# Mutating an antibody Fv against a halobacterial output domain

The binder covered two neighbouring surfaces of a halobacterial output domain-containing protein. One was a largely hydrophobic patch formed by strand residues, and the other was a helix-and-loop stretch carrying both acidic and basic side chains.

Target sequence: MDQFCSIPANPEITESLSPIEFDGETDSFQATYDNTRDSTSLAIVSVVATALDRAPRSLTPLQSVIETDALDKLATESATGFGTCDNISFEYEGFTITVTSEDVIEANPIEGA

Starting Fv: VH: QVQLVQSGAEVKKPGASVKVSCKASGYTFKVHTIHWVRQAPGQGLEWMGYIISVLPKPEYNQKFKDRVTMTRDTSTSTVYMELSSLRSEDTAVYYCARIESPLESLSYWGQGTLVTVSS VL: DVVMTQSPLSLPVTLGQPASISCRSSQSLVDDDGDTYLHWFQQRPGQSPRRLIYKASNRDSGVPDRFSGSGSGTDFTLKISRVEAEDVGVYYCSQSEDYPITFGGGTKVEIK

The two are predicted to dock like this:
Amino acid sequence: MDQFCSIPANPEITESLSPIEFDGETDSFQATYDNTRDSTSLAIVSVVATALDRAPRSLTPLQSVIETDALDKLATESATGFGTCDNISFEYEGFTITVTSEDVIEANPIEGA
Amino acid sequence: QVQLVQSGAEVKKPGASVKVSCKASGYTFKVHTIHWVRQAPGQGLEWMGYIISVLPKPEYNQKFKDRVTMTRDTSTSTVYMELSSLRSEDTAVYYCARIESPLESLSYWGQGTLVTVSS
Amino acid sequence: DVVMTQSPLSLPVTLGQPASISCRSSQSLVDDDGDTYLHWFQQRPGQSPRRLIYKASNRDSGVPDRFSGSGSGTDFTLKISRVEAEDVGVYYCSQSEDYPITFGGGTKVEIK
């Protein structure tokens, strides 16, 4: 009974996103990316589209939920040590999205659906 | 190897409800959606909706929105489609199907479940 | 909803001869990245649909090379280079560019 799997990233959306790791114990999706090669906003959309088994174009626009230019700047500043050291978190498409200063994107399902 | 196995044929009267099951195996159930498509006798294919297996959050074709309910049970890797207020025109074979990752068209189909609605 | 129109509705063919099925969509099925979300299915008598071609021209695993798909934008074609007895059935085009997923009305291929 193996509830762990690795899902290849879509190279048409991102250049640097790792395979998306699914953990069936926590229902979480996780991937790494390089914020100098891919915008944080595009990387998040790629992870969430994979988690939902949907095309990225069919998702709620990320910009309707969060200021994407500000998100991208915060993620870059956090990774370089010029900004805050805290993770960036918000809700998107039924997940709690977390972006770490180490260029990790985590999507956790929001309970209560 | 991906398999979708559906429950058996049903005979119902107008006004009743039917609940068809689709048991999945051969893949990580939670990371894939299950779609439902029906086919009336001698007619084409009609998409009814899907349910996202990691989130119990279905999306329905507007034609069926008020009468269809899709649910899943992750402990048994099973998806259900319930159609209420049945009419004779709901007589059809009901299929569950899954898209192949990455997000492509419906590549795996169940064997179909005939639902007959007659008075 | 995207309307998918197939022609012909019935296609009697002689064994060993080519067959061609047309599908037209009411809007472009090409996304921003150039992928075309048009797919072809075969349904043999008494069986579930089987995918033949995905994304306009990609043959699914186990599908004979006598099947080929082509076209772009709104006009698409499925070709069978040499029809065999096992090719009898109904063929459907389908689009997944825009929800709801929609299907053409089907083309019944028969041996004459």
């Amino acid at each position: 009974m193996d509830q762990f799997c690795s899902i290849p990233a879509n190279p048409e959306i991102t250049e640097s996103l790792s395979p998306i790791e699914f953990d069936g114990e926590t229902d979480s999706f996780q991937a790494t990316y390089d914020n100098t090669r891919d915008s944080t906003s595009l990387a998040i959309v790629s992870v969430v589209a994979t988690a939902l088994d949907r095309a990225p174009r069919s998702l709620t626009p990320l910009q309707s939920v969060i200021e994407t230019d500000a998100l991208d700047k915060l993620a870059t500043e956090s990774a370089t040590g010029f900004g805050t050291c805290d993770n960036i978190s918000f809700e998107y498409e039924g997940f709690t999205i977390t972006v770490t200063s180490e260029d990790v994107i985590e999507a956790n399902p929001i309970e209560g659906a | 190897q991906v398999q979708l196995v559906q429950s058996g044929a049903e005979v119902k009267k107008p006004g009743a409800s039917v609940k068809v099951s689709c048991k999945a195996s051969g893949y990580t159930f939670k990371v894939h959606t299950i779609h439902w498509v029906r086919q009336a006798p001698g007619q084409g294919l009609e998409w009814m909706g899907y349910i996202i297996s990691v989130l119990p959050k279905p999306e329905y074709n507007q034609k069926f929105k008020d009468r269809v309910t899709m649910t899943r049970d992750t402990s048994t890797s099973t998806v259900y489609m319930e159609l209420s207020s049945l009419r004779s025109e709901d007589t059809a074979v009901y299929y569950c199907a899954r898209i192949e990752s990455p997000l492509e068209s419906l590549s795996y189909w169940g064997q179909g479940t005939l639902v007959t609605v007659s008075s | 909803d995207v309307v998918m129109t197939q022609s012909p509705l019935s296609l009697p063919v002689t064994l060993g001869q080519p067959a061609s099925i047309s599908c037209r969509s009411s809007q472009s099925l090409v996304d921003d990245d150039g992928d075309t979300y048009l797919h072809w299915f075969q349904q043999r008598p008494g069986q579930s649909p089987r995918r033949l071609i995905y994304k306009a021209s990609n043959r699914d695993s186990g599908v004979p090379d006598r099947f080929s798909g082509s076209g772009s934008g709104t006009d698409f074609t499925l070709k069978i280079s040499r029809v065999e007895a096992e090719d009898v059935g109904v063929y459907y085009c389908s689009q997944s560019e825009d929800y709801p997923i929609t299907f053409g009305g089907g083309t019944k291929v028969e041996i004459k």

Binder residues carry the prefix H: (heavy chain) or L: (light chain), and target residues have none. Numbering is sequential along each chain. All structures and effects described here were computed, and none was measured.

In the starting model, CDR-H1 and CDR-H2 lay over the patch around F22 and F29. Heavy-chain residues also met L52, D53 and R54, while the light chain reached R57. Each step was compared with the parent, the best design up to that point.

## Step 1: H:T33R + H:S101L

This pair was predicted to weaken binding. H:T33 in CDR-H1 had packed against D53 and hydrogen-bonded to it, while H:S101 in CDR-H3 only grazed that residue. The mutant could not be placed confidently on the target. Arginine complements aspartate in charge, but two larger side chains may have crowded the site.

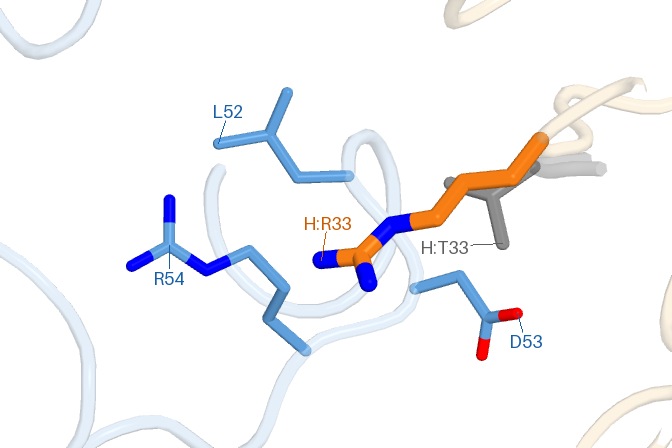
H:T33R is shown beside L52, D53 and R54, with the old side chain gray, the new one orange and target residues blue. Each close-up shows one of several predicted models, with close polar atoms joined by dashes; the text counts only contacts that most of the models share.

## Step 2: H:I99L

H:I99L was expected to hurt. The CDR-H3 isoleucine had rested against D53, and with leucine the model found no reliable binding mode. Moving the branch away from the backbone may have spoiled the fit while still offering the carboxylate nothing polar.

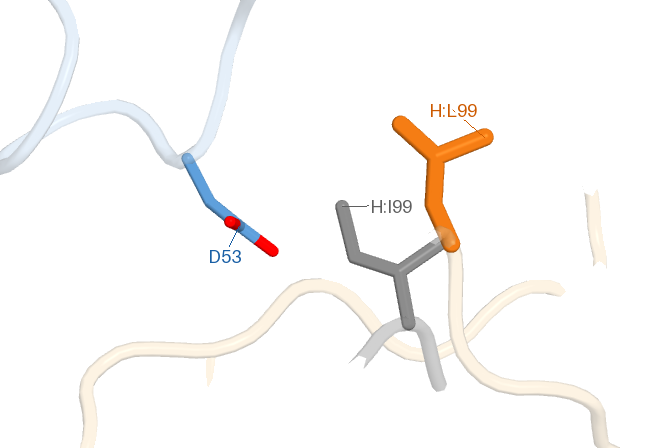
H:I99L is shown with target D53.

## Step 3: H:I99L + L:Y37H + L:E97D

Predicted binding fell with these three mutations. L:E97 in CDR-L3 had formed a salt bridge with R57, which a shorter aspartate might struggle to reach, and L:Y37 in CDR-L1 had no consistent contact. The complex became uncertain, but H:I99L had done that alone, so little could be inferred about the light-chain mutations.

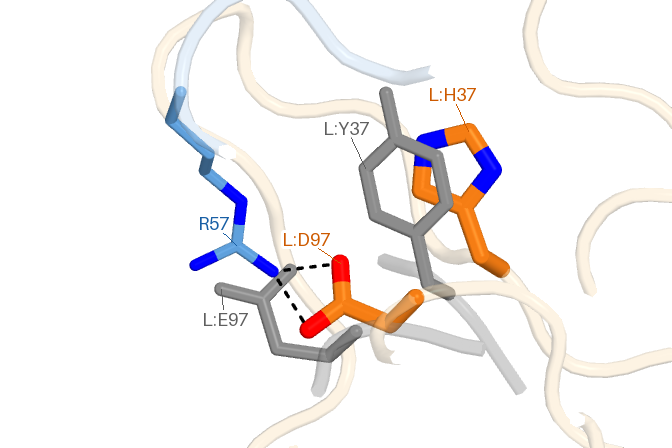
L:E97D and L:Y37H are shown with target R57.

## Step 4: H:H32R + H:Y50A + H:L55Y

The combination was expected to hurt binding. In CDR-H2, H:Y50 had packed against R54 and hydrogen-bonded to it, and H:L55 had lain on G94, F95 and P109. H:H32 only brushed D53. No dependable arrangement emerged. Removing one ring and adding bulk at two other sites offered several possible causes.

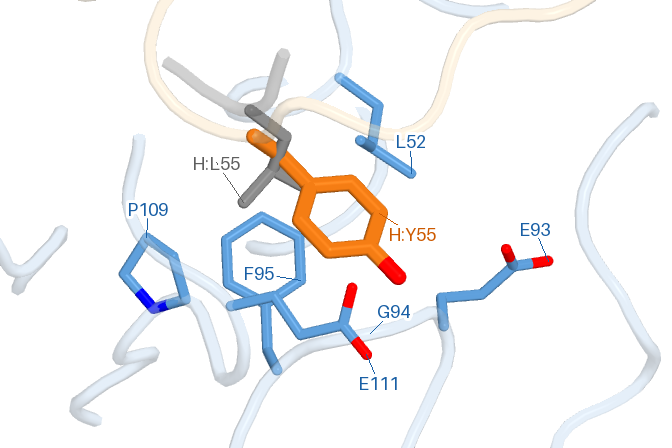
H:L55Y is shown with target L52, E93, G94, F95, P109 and E111.

## Step 5: H:K30D + H:H32Y + H:T33R

These CDR-H1 mutations were predicted to weaken binding. H:K30 had packed on F22 and formed a salt bridge with D27, so aspartate would put like charges together. The other two mutations enlarged side chains near D53. With the binding mode unresolved, neither explanation could be confirmed.

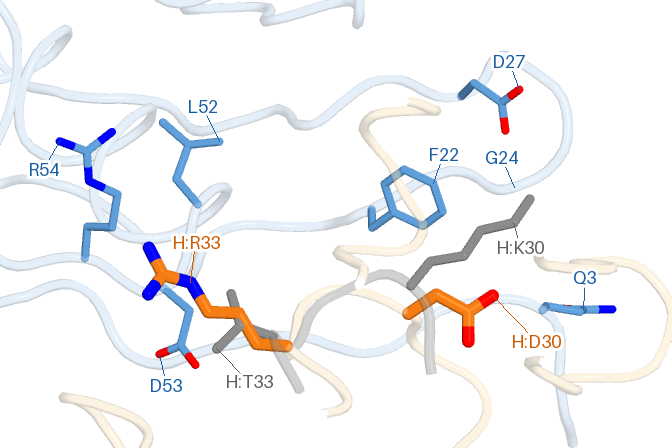
H:T33R and H:K30D are shown with target Q3, F22, G24, D27, L52, D53 and R54.

## Step 6: H:Y50L + H:L55A

Modelled binding was weaker with this pair. Leucine lacked the flat ring that H:Y50 had presented to R54, and alanine offered less surface to G94, F95 and P109. Lost packing at either site might explain why the Fv no longer settled convincingly.

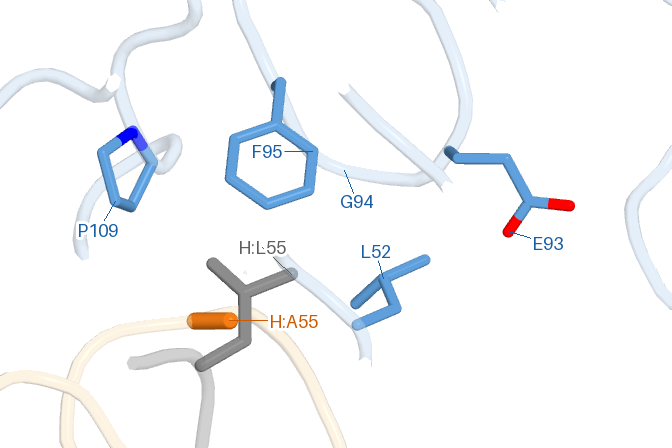
H:L55A is shown with target L52, E93, G94, F95 and P109.

## Step 7: H:T33Y + L:Y37Q

Together these mutations were expected to hurt. Tyrosine replaced the compact threonine bonded to D53, while L:Y37 had no regular target partner to lose. The placement was again unreliable. As with arginine, H:33 may have lacked room, although neither large residue was tested alone.

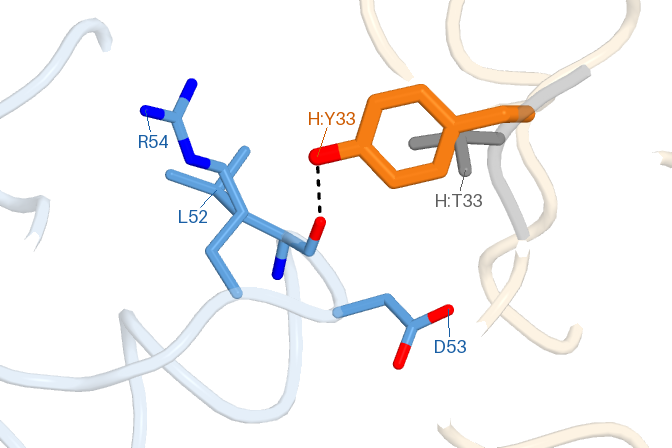
H:T33Y is shown with target L52, D53 and R54.

## Step 8: H:H32N

This single mutation was predicted to weaken binding. The histidine had made only glancing contact with D53, yet asparagine left the model unsure of the complex. The contacts did not explain this, though the ring may have supported the shape of CDR-H1.

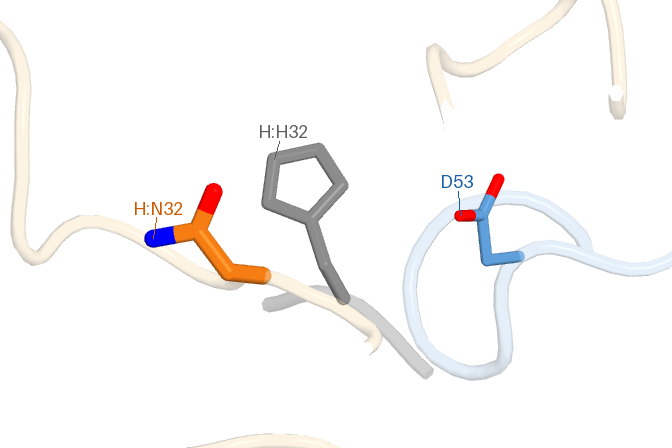
H:H32N is shown with target D53.

## Step 9: H:I52Y + L:Y37W

The two aromatic substitutions were expected to hurt. H:I52 in CDR-H2 had packed on target L52, a good aliphatic match, whereas L:Y37 had no lasting contact. The mutant gave no trustworthy structure of the complex. Added bulk at either position could have been responsible.

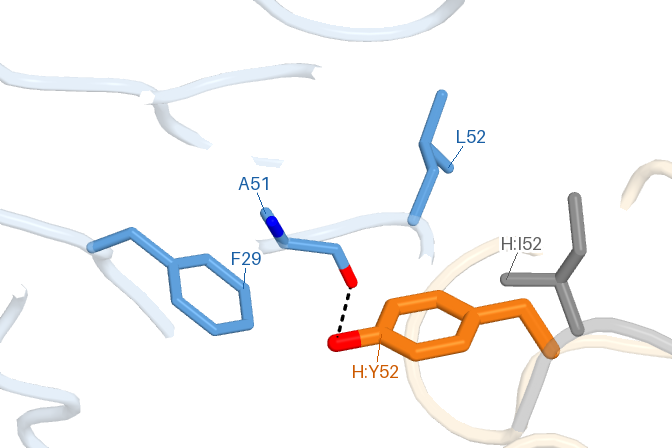
H:I52Y is shown with target F29, A51 and L52.

## Step 10: L:S96L

L:S96L lowered predicted binding. This CDR-L3 serine had no stable target contact, yet leucine made the placement uncertain. The cause was unclear and may have involved packing within the Fv.

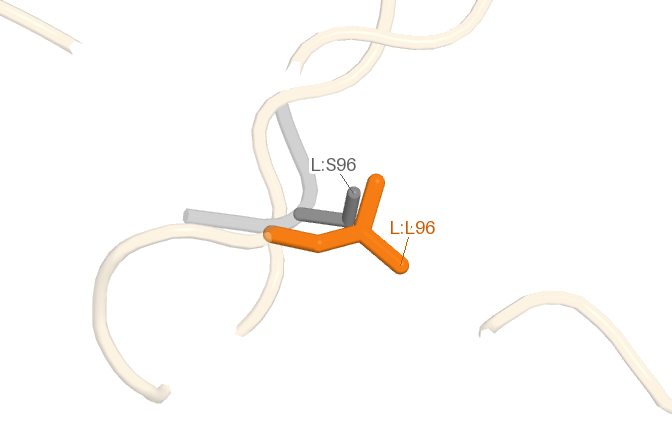
L:S96L is shown with no target residue close enough to draw.

## Step 11: H:I99T

H:I99T was predicted to strengthen binding and became the parent. Where isoleucine had merely packed against D53, threonine hydrogen-bonded to it, and the Fv shifted on the target. Threonine kept the branch next to the backbone and added a hydroxyl. Set against leucine in step 2, this suggested that a small polar residue suited the aspartate better.

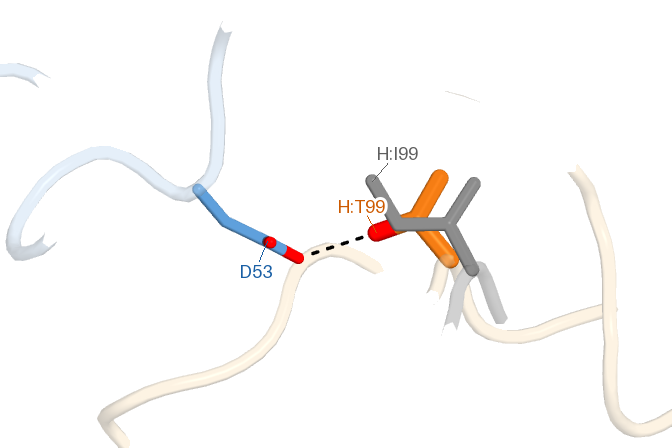
H:I99T is shown with target D53.

## Step 12: H:T28M + H:T33N + H:S107A

This trio was expected to help, and all three were carried forward. In CDR-H1, H:M28 kept the threonine's contacts with C5 and F22 and extended to D2, Q3 and F4. H:N33 retained the packing and backbone hydrogen bond to D53, and added hydrogen bonds to the backbone of L52 and D53.

H:107 in CDR-H3 had no steady contact before or after, and H:L55 lost touch with P109. The longer methionine and the asparagine amide were both plausible contributors, but neither was isolated.

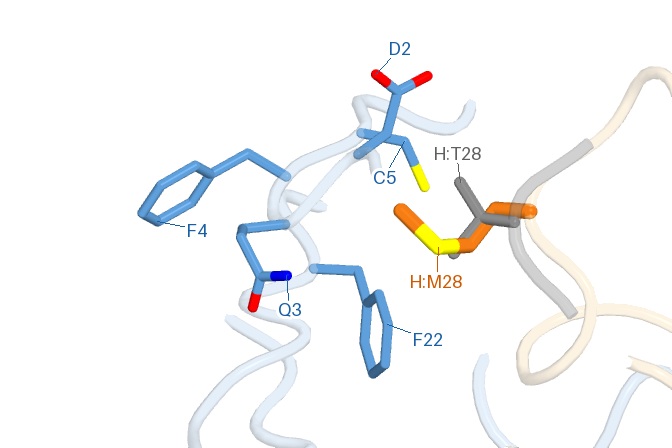
H:T28M is shown with target D2, Q3, F4, C5 and F22.

## Step 13: H:V31I + H:V54I

Predicted binding strengthened with the two isoleucines, giving a new parent. H:I31 in CDR-H1 stayed on I7, F22 and F29 but left C5. H:I54 in CDR-H2 added F22 to its contacts with D27 and F29. Elsewhere, H:E104 gained a hydrogen bond to S58. Slightly larger aliphatic residues probably filled the aromatic patch better.

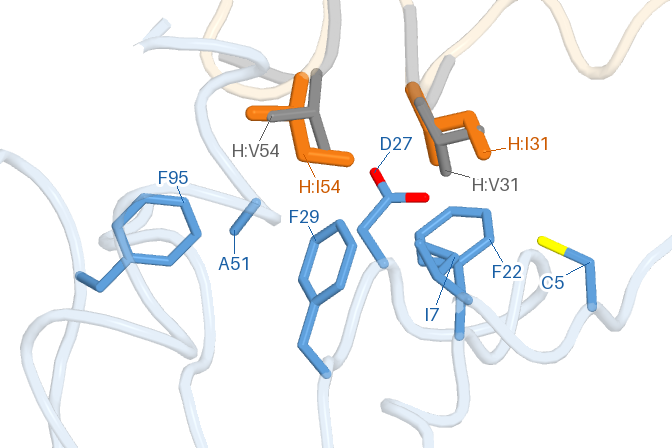
H:V54I and H:V31I are shown with target C5, I7, F22, D27, F29, A51 and F95.

## Step 14: H:I31V + L:E97L

This pair was expected to hurt and was not kept. Restoring valine at H:31 traded I7 for C5. L:L97 packed on R57 and kept the backbone hydrogen bond, but could not form the salt bridge.

H:K30 also lost its hydrogen bond to the G24 backbone, and H:E104 lost its contacts with R54 and S58. The missing charge was a likely factor, though the reversion may have contributed.

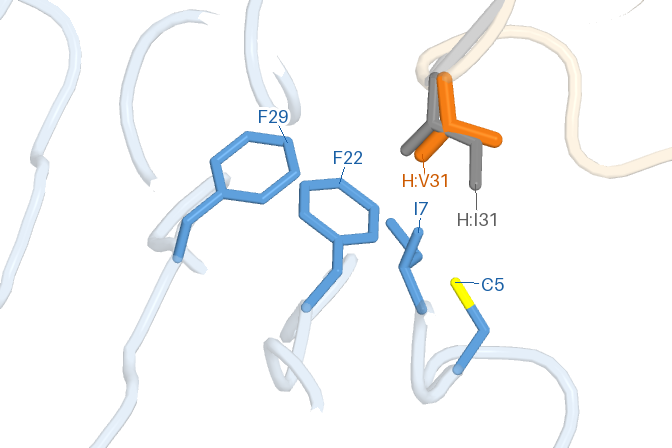
H:I31V is shown with target C5, I7, F22 and F29.

## Step 15: H:Y50F

H:Y50F was predicted to strengthen binding and was kept. The ring still packed on R54, but the hydroxyl's hydrogen bond was gone. H:E104 gained a salt bridge with R54, and H:H32 now packed on D53 and hydrogen-bonded to it. Meanwhile, H:T99 lost its bond to D53 and L:D31 lost a salt bridge with R57.

Removing the hydroxyl may have freed R54 to pair with glutamate. The ring seemed to be the useful part of tyrosine, consistent with the alanine and leucine combinations of steps 4 and 6.

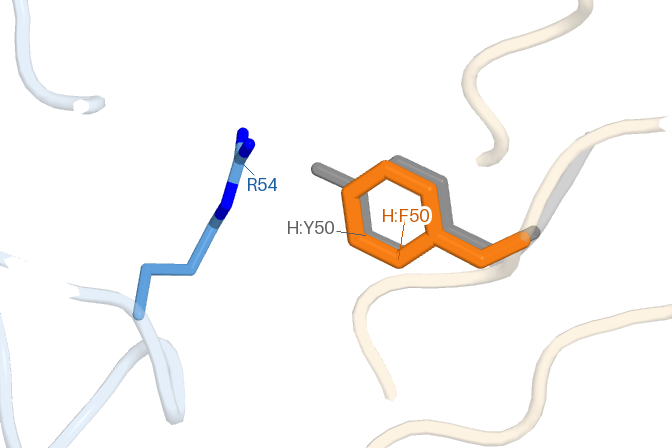
H:Y50F is shown with target R54.

## The resulting design

The best design carried H:T28M + H:V31I + H:T33N + H:Y50F + H:V54I + H:I99T + H:S107A, with the light chain unchanged. Its predicted binding was far better than the start's, and its interface was modelled with confidence.

Final Fv: VH: QVQLVQSGAEVKKPGASVKVSCKASGYMFKIHNIHWVRQAPGQGLEWMGFIISILPKPEYNQKFKDRVTMTRDTSTSTVYMELSSLRSEDTAVYYCARTESPLESLAYWGQGTLVTVSS VL: DVVMTQSPLSLPVTLGQPASISCRSSQSLVDDDGDTYLHWFQQRPGQSPRRLIYKASNRDSGVPDRFSGSGSGTDFTLKISRVEAEDVGVYYCSQSEDYPITFGGGTKVEIK

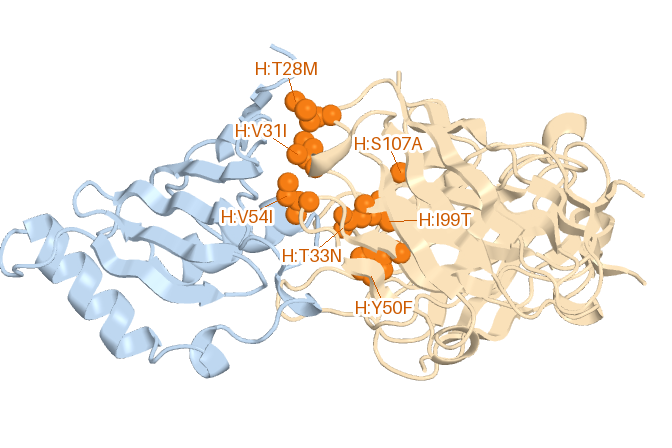
The whole complex is shown with the target pale blue, the binder pale orange and the side chains that differ from the start as orange spheres.

## What the predictions favored

On the hydrophobic surface formed by C5, I7, F22, F29, L52 and F95, the predictions favored methionine at H:28, isoleucine at H:31, H:52 and H:54, and leucine at H:55. Lysine at H:30 paired with D27 at the edge.

Around D53 they favored modestly sized polar residues: histidine at H:32, asparagine at H:33, serine at H:101 and threonine at H:99, although that threonine's hydrogen bond did not persist. R54 was best served by phenylalanine at H:50, with glutamates at H:59 and H:104. R57 paired with glutamate at L:97 and made backbone hydrogen bonds with H:P102, L:S96 and L:E97. L:D33 and L:D35 remained near the like-charged E12, and changing them was untested.

The clearest mutations to avoid were H:I99L, H:H32N and L:S96L, each predicted to weaken binding alone. Evidence from combinations also argued, less firmly, against bulky residues at H:33 or H:52, losing the ring at H:50, replacing H:L55, and giving up the salt bridges at H:30 and L:97.